# Single-residue variants of a minibinder against a Hyphomicrobiales transcription elongation factor

Target sequence: MHASLPPVMMTHKDHRRLMRTARELAEQVHPLASPLRRELDRATLHAPDQLPDDVVTLDRFVTYRLADGGRVERRALILSEDGMWPHAEVSVLTPVGLSLLGLRPGDRMPVIGSDGPMDAWVEVEGVGLRVTGGLMPVRL

Starting binder sequence: SEEERKREERARLEKYLAKAKAKLAVLRRMLAEGSEEGPSEVTLKILIRAVEEYIRLLEARIAAL

Co-folded model of the target and the binder:
Amino acid sequence: MHASLPPVMMTHKDHRRLMRTARELAEQVHPLASPLRRELDRATLHAPDQLPDDVVTLDRFVTYRLADGGRVERRALILSEDGMWPHAEVSVLTPVGLSLLGLRPGDRMPVIGSDGPMDAWVEVEGVGLRVTGGLMPVRL
Amino acid sequence: SEEERKREERARLEKYLAKAKAKLAVLRRMLAEGSEEGPSEVTLKILIRAVEEYIRLLEARIAAL
Repeated sequence: MHASLPPVMMTHKDHRRLMRTARELAEQVHPLASPLRRELDRATLHAPDQLPDDVVTLDRFVTYRLADGGRVERRALILSEDGMWPHAEVSVLTPVGLSLLGLRPGDRMPVIGSDGPMDAWVEVEGVGLRVTGGLMPVRL
Repeated sequence: SEEERKREERARLEKYLAKAKAKLAVLRRMLAEGSEEGPSEVTLKILIRAVEEYIRLLEARIAAL
């Protein structure tokens, strides 16, 4: 993949949290530890009051699609994979959540796998404040 | 000792492997059921491939001990 990637934006606070998480993933031999670290290394850091309210960040809803004409999905972006409820949540510790992190509506990004881009891409349709609700979680 | 370290590492990796296998089973069940309110088929296939890769990596690491 030779195309430039969209910028990744996040707060200093979230960057610190995610760096700790990347270290924990490395201790778990998790294949997304390195990809997560690479996204964090390229991220643009902002004070909380200077981060646009339409950036995909932890604890916000993101509306996205994975294929042209495909179903639009709406999930809360969360940090933990343990206890993730896939009907309502997507973790930054999955290829989909990792690829959505720090993007804005209209951005397109290849889905990041352990060995680089997977044969899929995401497009962010919208970002909103987290709304908890829906069906009872199915734990992972 | 090096033998004790390998034994502890194996136990640690086996724990991660068991968790990954449990996650894979849940994801495969979700794909088979095809809920309209759940993740799309494309999303589930991506998640399944990622967990399968983690399992392969863990198994290789354990085998190398």

The target was a transcription elongation factor from Hyphomicrobiales, or possibly one domain of it. The binder was a 65-residue pair of helices joined by a loop. In the starting model, its second helix lay across a largely nonpolar target surface that included Leu66, Pro95, Val111 and Met118, and extended to the target segment from Glu27 to Pro31. Its first helix faced target Glu27, Gln28, Glu81 and Asp82, while its loop region formed hydrogen bonds with target Arg71, Glu73 and Arg75.

All structures and all changes in binding were computed, and none was checked by measurement. Each step made one edit to the reference, meaning the best binder up to that point.

## The polar margins of the site

Step 1 changed Lys19 to Arg in the first helix, where the lysine formed a salt bridge with target Asp82. Under this edit, the predicted affinity did not move. Arginine kept the positive charge but only grazed Asp82, suggesting that the bridge contributed little. The starting design remained the reference.

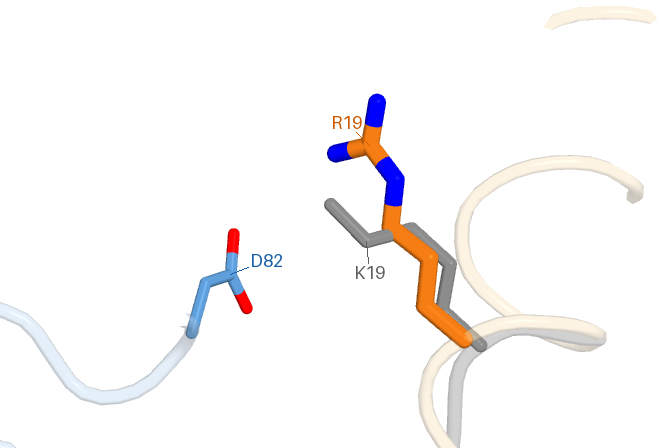
Lys19 to Arg beside target Asp82, with the old side chain in gray, the new one in orange and target residues in blue. The close-ups each come from a single predicted structure, whose polar contacts are dashed; the text goes by what most predictions agree on, which may be fewer bonds.

Step 2 changed Glu37 to Leu in the loop, where the glutamate brushed target Arg71, Arg75 and His87. The binder with Leu37 was predicted to match the reference, and the edit was not kept. Leucine made only marginal contact with target Arg75 and His87, so the position was probably too loosely engaged for its charge to matter.

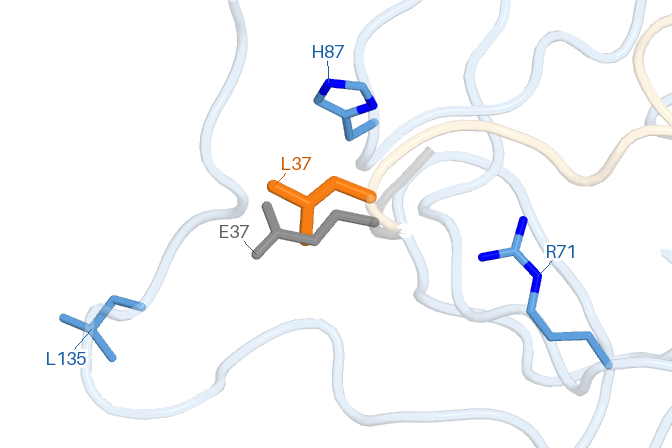
Glu37 to Leu, with target Arg71, His87 and Leu135.

## The second helix and the loop before it

Step 3 changed Ala50 to Met in the second helix, where the alanine rested against target Pro95. Relative to the reference, the edit seemed in the calculations to favor complex formation. Methionine kept that contact and also reached target His30 and Leu32, so its long, flexible, nonpolar side chain probably filled space that a methyl group could not. Elsewhere, binder Leu58 met target Val29, binder Lys23 lost its salt bridge to target Glu81, and binder Met30 and Pro39 left target Pro86. This variant became the reference.

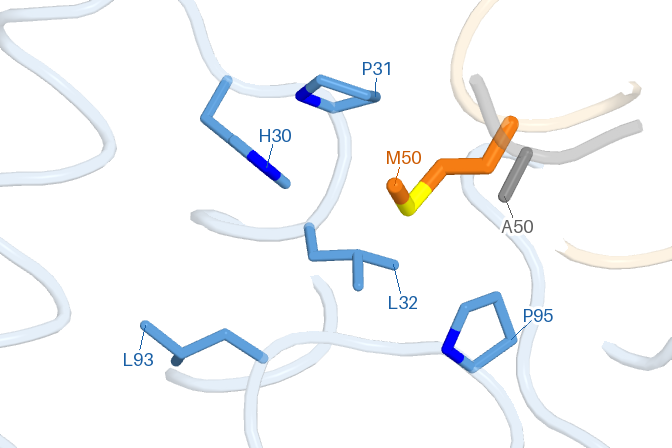
Ala50 to Met, with target His30, Pro31, Leu32, Leu93 and Pro95.

Step 4 changed Leu58 to Ile, farther along the same helix, where the leucine now lay against target Val29. For this variant, predicted affinity fell relative to the reference. Isoleucine held no lasting contact with the target, although binder Pro39 regained target Pro86. The two side chains are equal in size, but isoleucine branches nearer the backbone, which may have kept it from reaching the valine. Leu58 was retained.

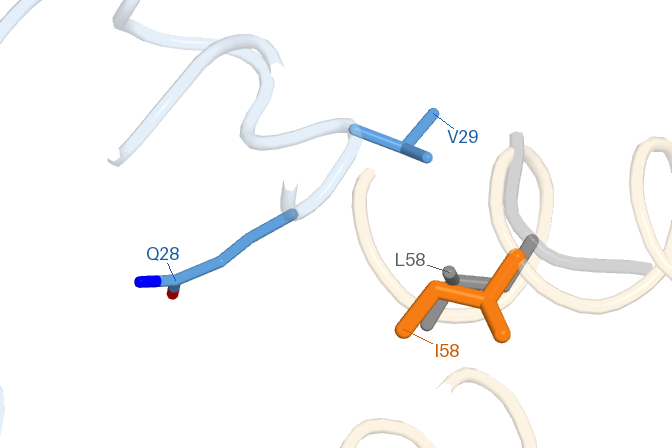
Leu58 to Ile, with target Gln28 and Val29.

Step 5 changed Pro39 to Ser in the loop, where the proline of the reference touched target Met84. As far as modelled binding went, the edit was neutral. Serine lay against target Glu73 and hydrogen-bonded to it, and binder Ile46 gained contact with target Leu66 and Val96. However, hydrogen bonds were lost between binder Ser40 and target Glu73, and between the binder's Gly38 backbone and target Arg75. Gains and losses may have cancelled, and Pro39 stayed.

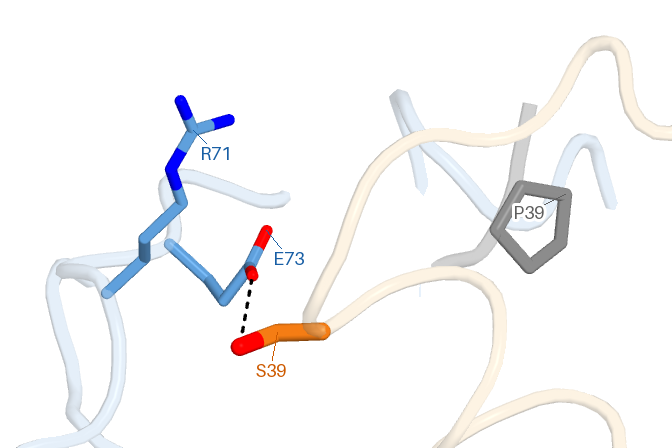
Pro39 to Ser, with target Arg71 and Glu73 and the old binder superimposed on the new pose.

## Contacts near target Gln28, Thr94 and Arg75

Step 6 changed Tyr16 to Gln in the first helix, where the tyrosine leaned on target Gln28. Under this edit, the computed affinity moved downward, and it was discarded. The new side chain scarcely reached Gln28, while binder Lys23 recovered its salt bridge with target Glu81 and binder Met30 and Pro39 returned to target Pro86. These shifts hinted at a change in how the binder sat, but did not establish the cause of the decline.

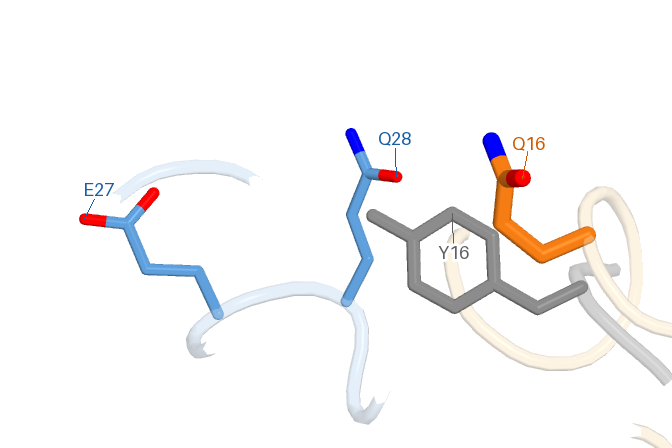
Tyr16 to Gln, with target Glu27 and Gln28.

Step 7 changed Leu47 to Asn in the second helix, where the leucine contacted target Met84 and Thr94. The binder with Asn47 was predicted to outbind the reference and replaced it, carrying Met50 along. The smaller, polar asparagine only skimmed target Thr94 and Pro95, so its own contacts did not explain the gain. Binder Met50 now reached target Pro31, and binder Lys23 hydrogen-bonded to the backbone of target Glu81. Removing the leucine may have let these other residues settle more closely.

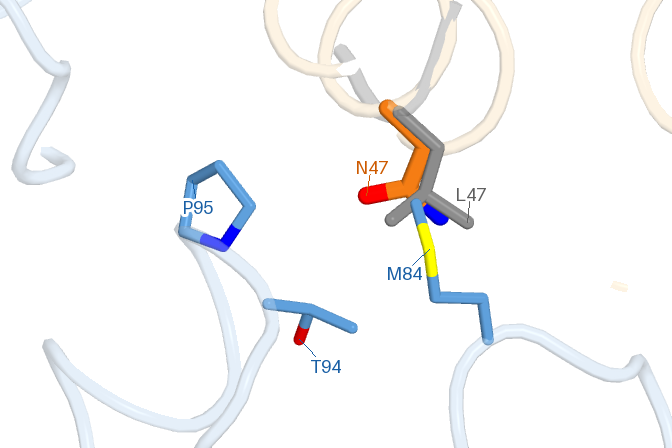
Leu47 to Asn, with target Met84, Thr94 and Pro95.

Step 8 changed Tyr16 to Ser, again removing the ring that lay against target Gln28. Relative to the reference, the edit seemed to leave predicted complex formation unaffected. Serine had no persistent target contact, and binder Leu58 parted from target Val29. Since the ring could be spared here, its loss alone was an unlikely explanation for the glutamine result, although the two edits were made in different references. Tyr16 was kept.

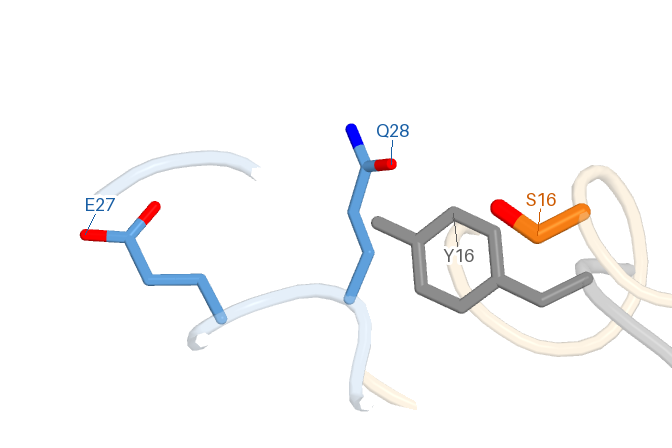
Tyr16 to Ser, with target Glu27 and Gln28.

Step 9 changed Gly38 to Phe in the loop, where the glycine backbone hydrogen-bonded to target Arg75. For this variant, computed affinity stayed level with the reference. Phenylalanine lacked the bond and made only glancing contact with Arg75, and binder Arg49 lost contact with target Met118. The loop apparently tolerated a ring without finding it a useful partner, and the edit was dropped.

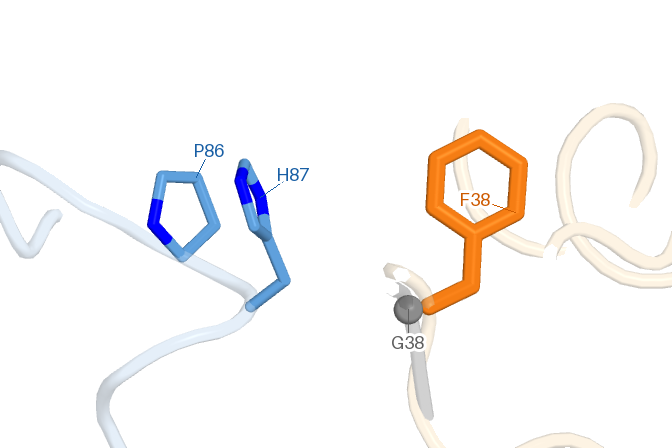
Gly38 to Phe, with target Pro86 and His87.

Step 10 changed Tyr54 to Trp in the second helix. The tyrosine hydrogen-bonded to the backbone of target Gln28 and covered target Val29, His30 and Pro31. As far as predicted binding went, the edit was beneficial. Tryptophan, whose ring NH can also donate a hydrogen bond, preserved the backbone bond and the contacts with His30 and Pro31, though not Val29. It gained no new partner, but its broader ring may have fitted this target loop more closely. Trp54 joined Asn47 and Met50 in the reference.

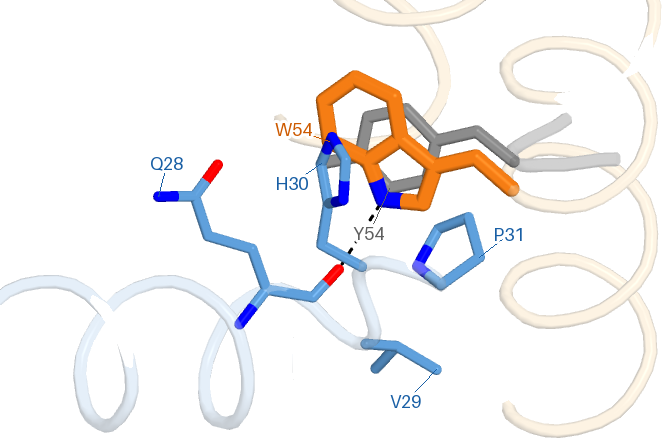
Tyr54 to Trp, with target Gln28, Val29, His30 and Pro31.

## The face of the first helix

Step 11 changed Met30 to Glu, at a position that had no stable target contact in the reference. Under this edit, the modelled affinity did not move. Glutamate was equally detached, which probably explained why the added charge had no effect. The reference was unchanged.

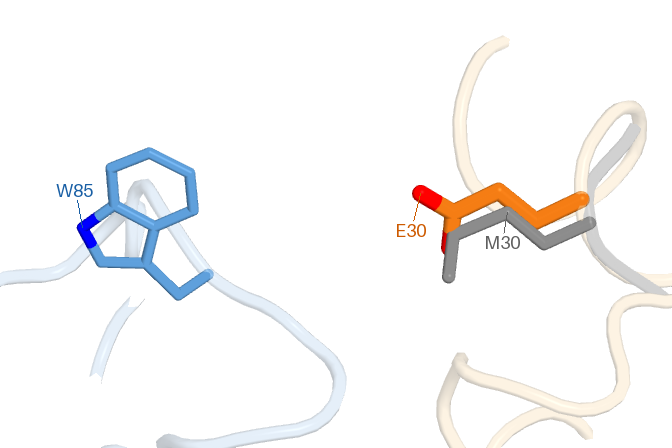
Met30 to Glu, with target Trp85.

Step 12 changed Lys19 to Met, where the lysine by now only brushed target Gln28 and Glu81. The binder with Met19 matched the reference in the predictions and was not adopted. Methionine did not engage the target. Together with the arginine variant, this suggested that binding depended little on the charge at position 19, despite the acidic target residues nearby.

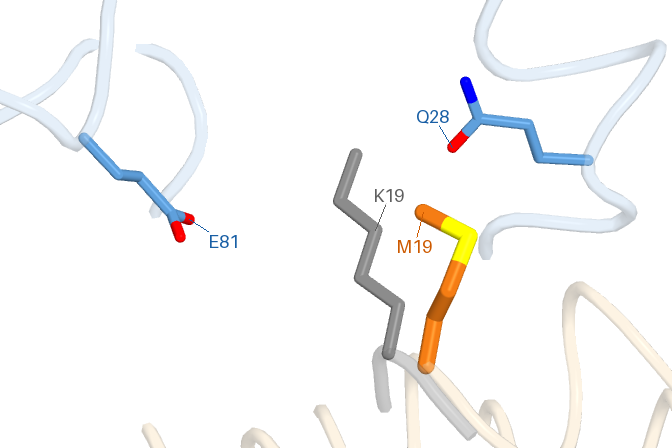
Lys19 to Met, with target Gln28 and Glu81.

Step 13 changed Tyr16 to Phe, taking the hydroxyl off the ring that rested on target Gln28. Relative to the reference, the edit appeared to leave modelled complex formation unaffected. Phenylalanine made the same contact, so the hydroxyl was probably dispensable. Tyrosine remained in place.

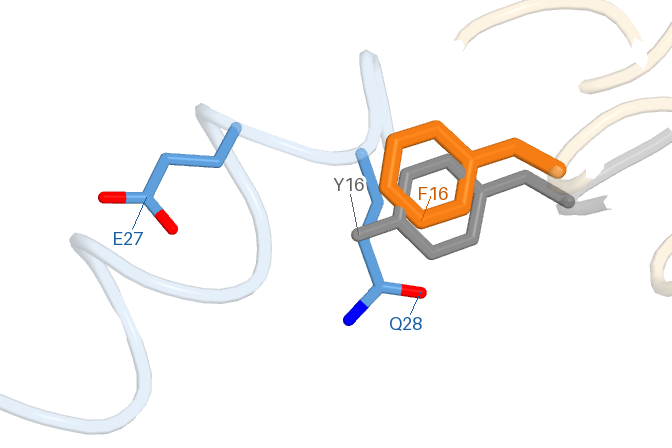
Tyr16 to Phe, with target Glu27 and Gln28.

## The nonpolar surface and its borders

Step 14 changed Leu57 to Phe in the second helix, where the leucine touched target Pro31. For this variant, expected affinity stayed level, and Leu57 was kept. The ring contacted target Val29 as well as Pro31. Binder Glu53 gained a hydrogen bond to target Ser114 but also came close to target Asp115, and repulsion between the two acids may have offset the added contacts.

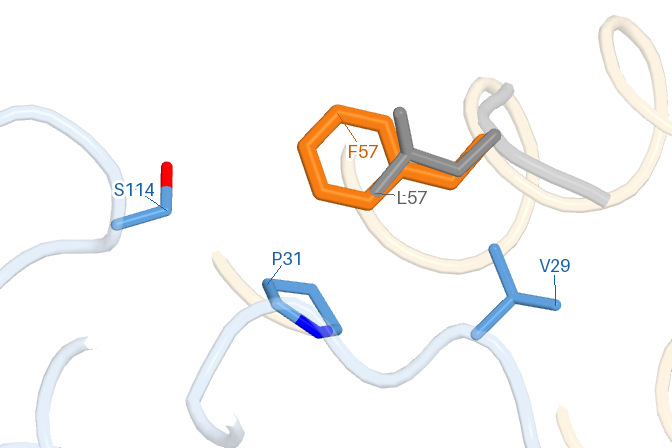
Leu57 to Phe, with target Val29, Pro31 and Ser114.

Step 15 changed Gly38 to Tyr. In this reference, the glycine backbone hydrogen-bonded to target Arg71 and Arg75. As far as computed binding went, the edit was neutral. Tyrosine gave up those bonds and only grazed Arg75, much as phenylalanine had. The bonds may have been worth little, as is common where water competes for the same groups. Gly38 was retained.

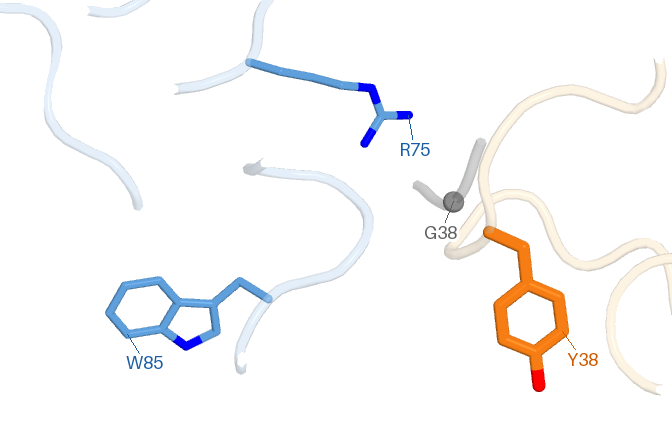
Gly38 to Tyr, with target Arg75 and Trp85.

Step 16 changed Met30 to Gln in the first helix, where the methionine still lacked a regular partner on the target. Under this edit, predicted affinity was unchanged, and the reference stood. Like glutamate, glutamine formed no sustained contact, consistent with a position outside the working interface.

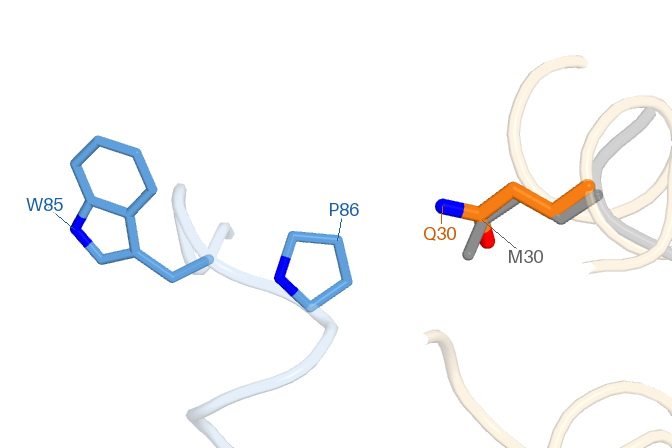
Met30 to Gln, with target Trp85 and Pro86.

Step 17 changed Ile46 to Tyr in the second helix, where the isoleucine sat against target Pro95 and Val111. The binder with Tyr46 was predicted to match the reference and was not carried forward. Tyrosine kept these contacts and extended to target Met118 and Ala120. The cost of fitting a bulkier, partly polar side chain onto this nonpolar patch may have balanced the wider coverage.

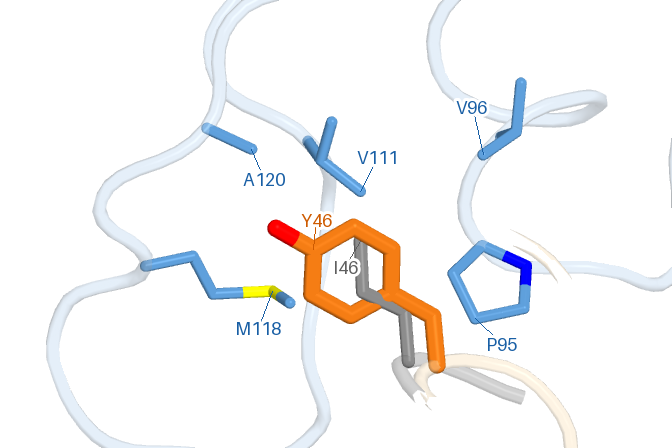
Ile46 to Tyr, with target Pro95, Val96, Val111, Met118 and Ala120.

## The whole interface

The best design was the one obtained in step 10, which combined Ala50 to Met, Leu47 to Asn and Tyr54 to Trp. Its predicted binding was far better than that of the starting design, and its interface was modelled with confidence.

Final binder sequence: SEEERKREERARLEKYLAKAKAKLAVLRRMLAEGSEEGPSEVTLKINIRMVEEWIRLLEARIAAL

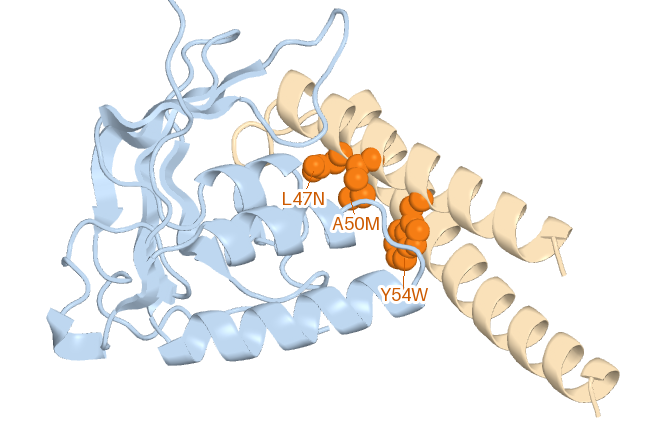
The final complex, with the target in pale blue, the binder in pale orange and the side chains that differ from the start as orange spheres.

The predictions favored a binder whose second helix fitted closely against the target segment from Gln28 to Leu32 and the adjacent Pro95. On the binder, this meant a long nonpolar side chain at position 50, a large aromatic hydrogen-bond donor at 54, and the smaller, polar asparagine in place of leucine at 47. Binder Leu57 and Leu58 met target Pro31 and Val29, respectively. Toward the other end of the helix, binder Val42 met target Leu66, and binder Ile46 covered target Pro95 and Val111. Aromatic rings at 46 or 57 widened the contact without a predicted gain.

Outside that helix, binder Arg12 bonded to the backbone of target Glu27, and the loop backbone bonded to target Arg71 and Arg75, but the predictions were indifferent to the edits tried at binder positions 19, 30, 37, 38 and 39. They argued against β-branched isoleucine at position 58 and against glutamine at position 16, although serine and phenylalanine were tolerated at 16 in later references.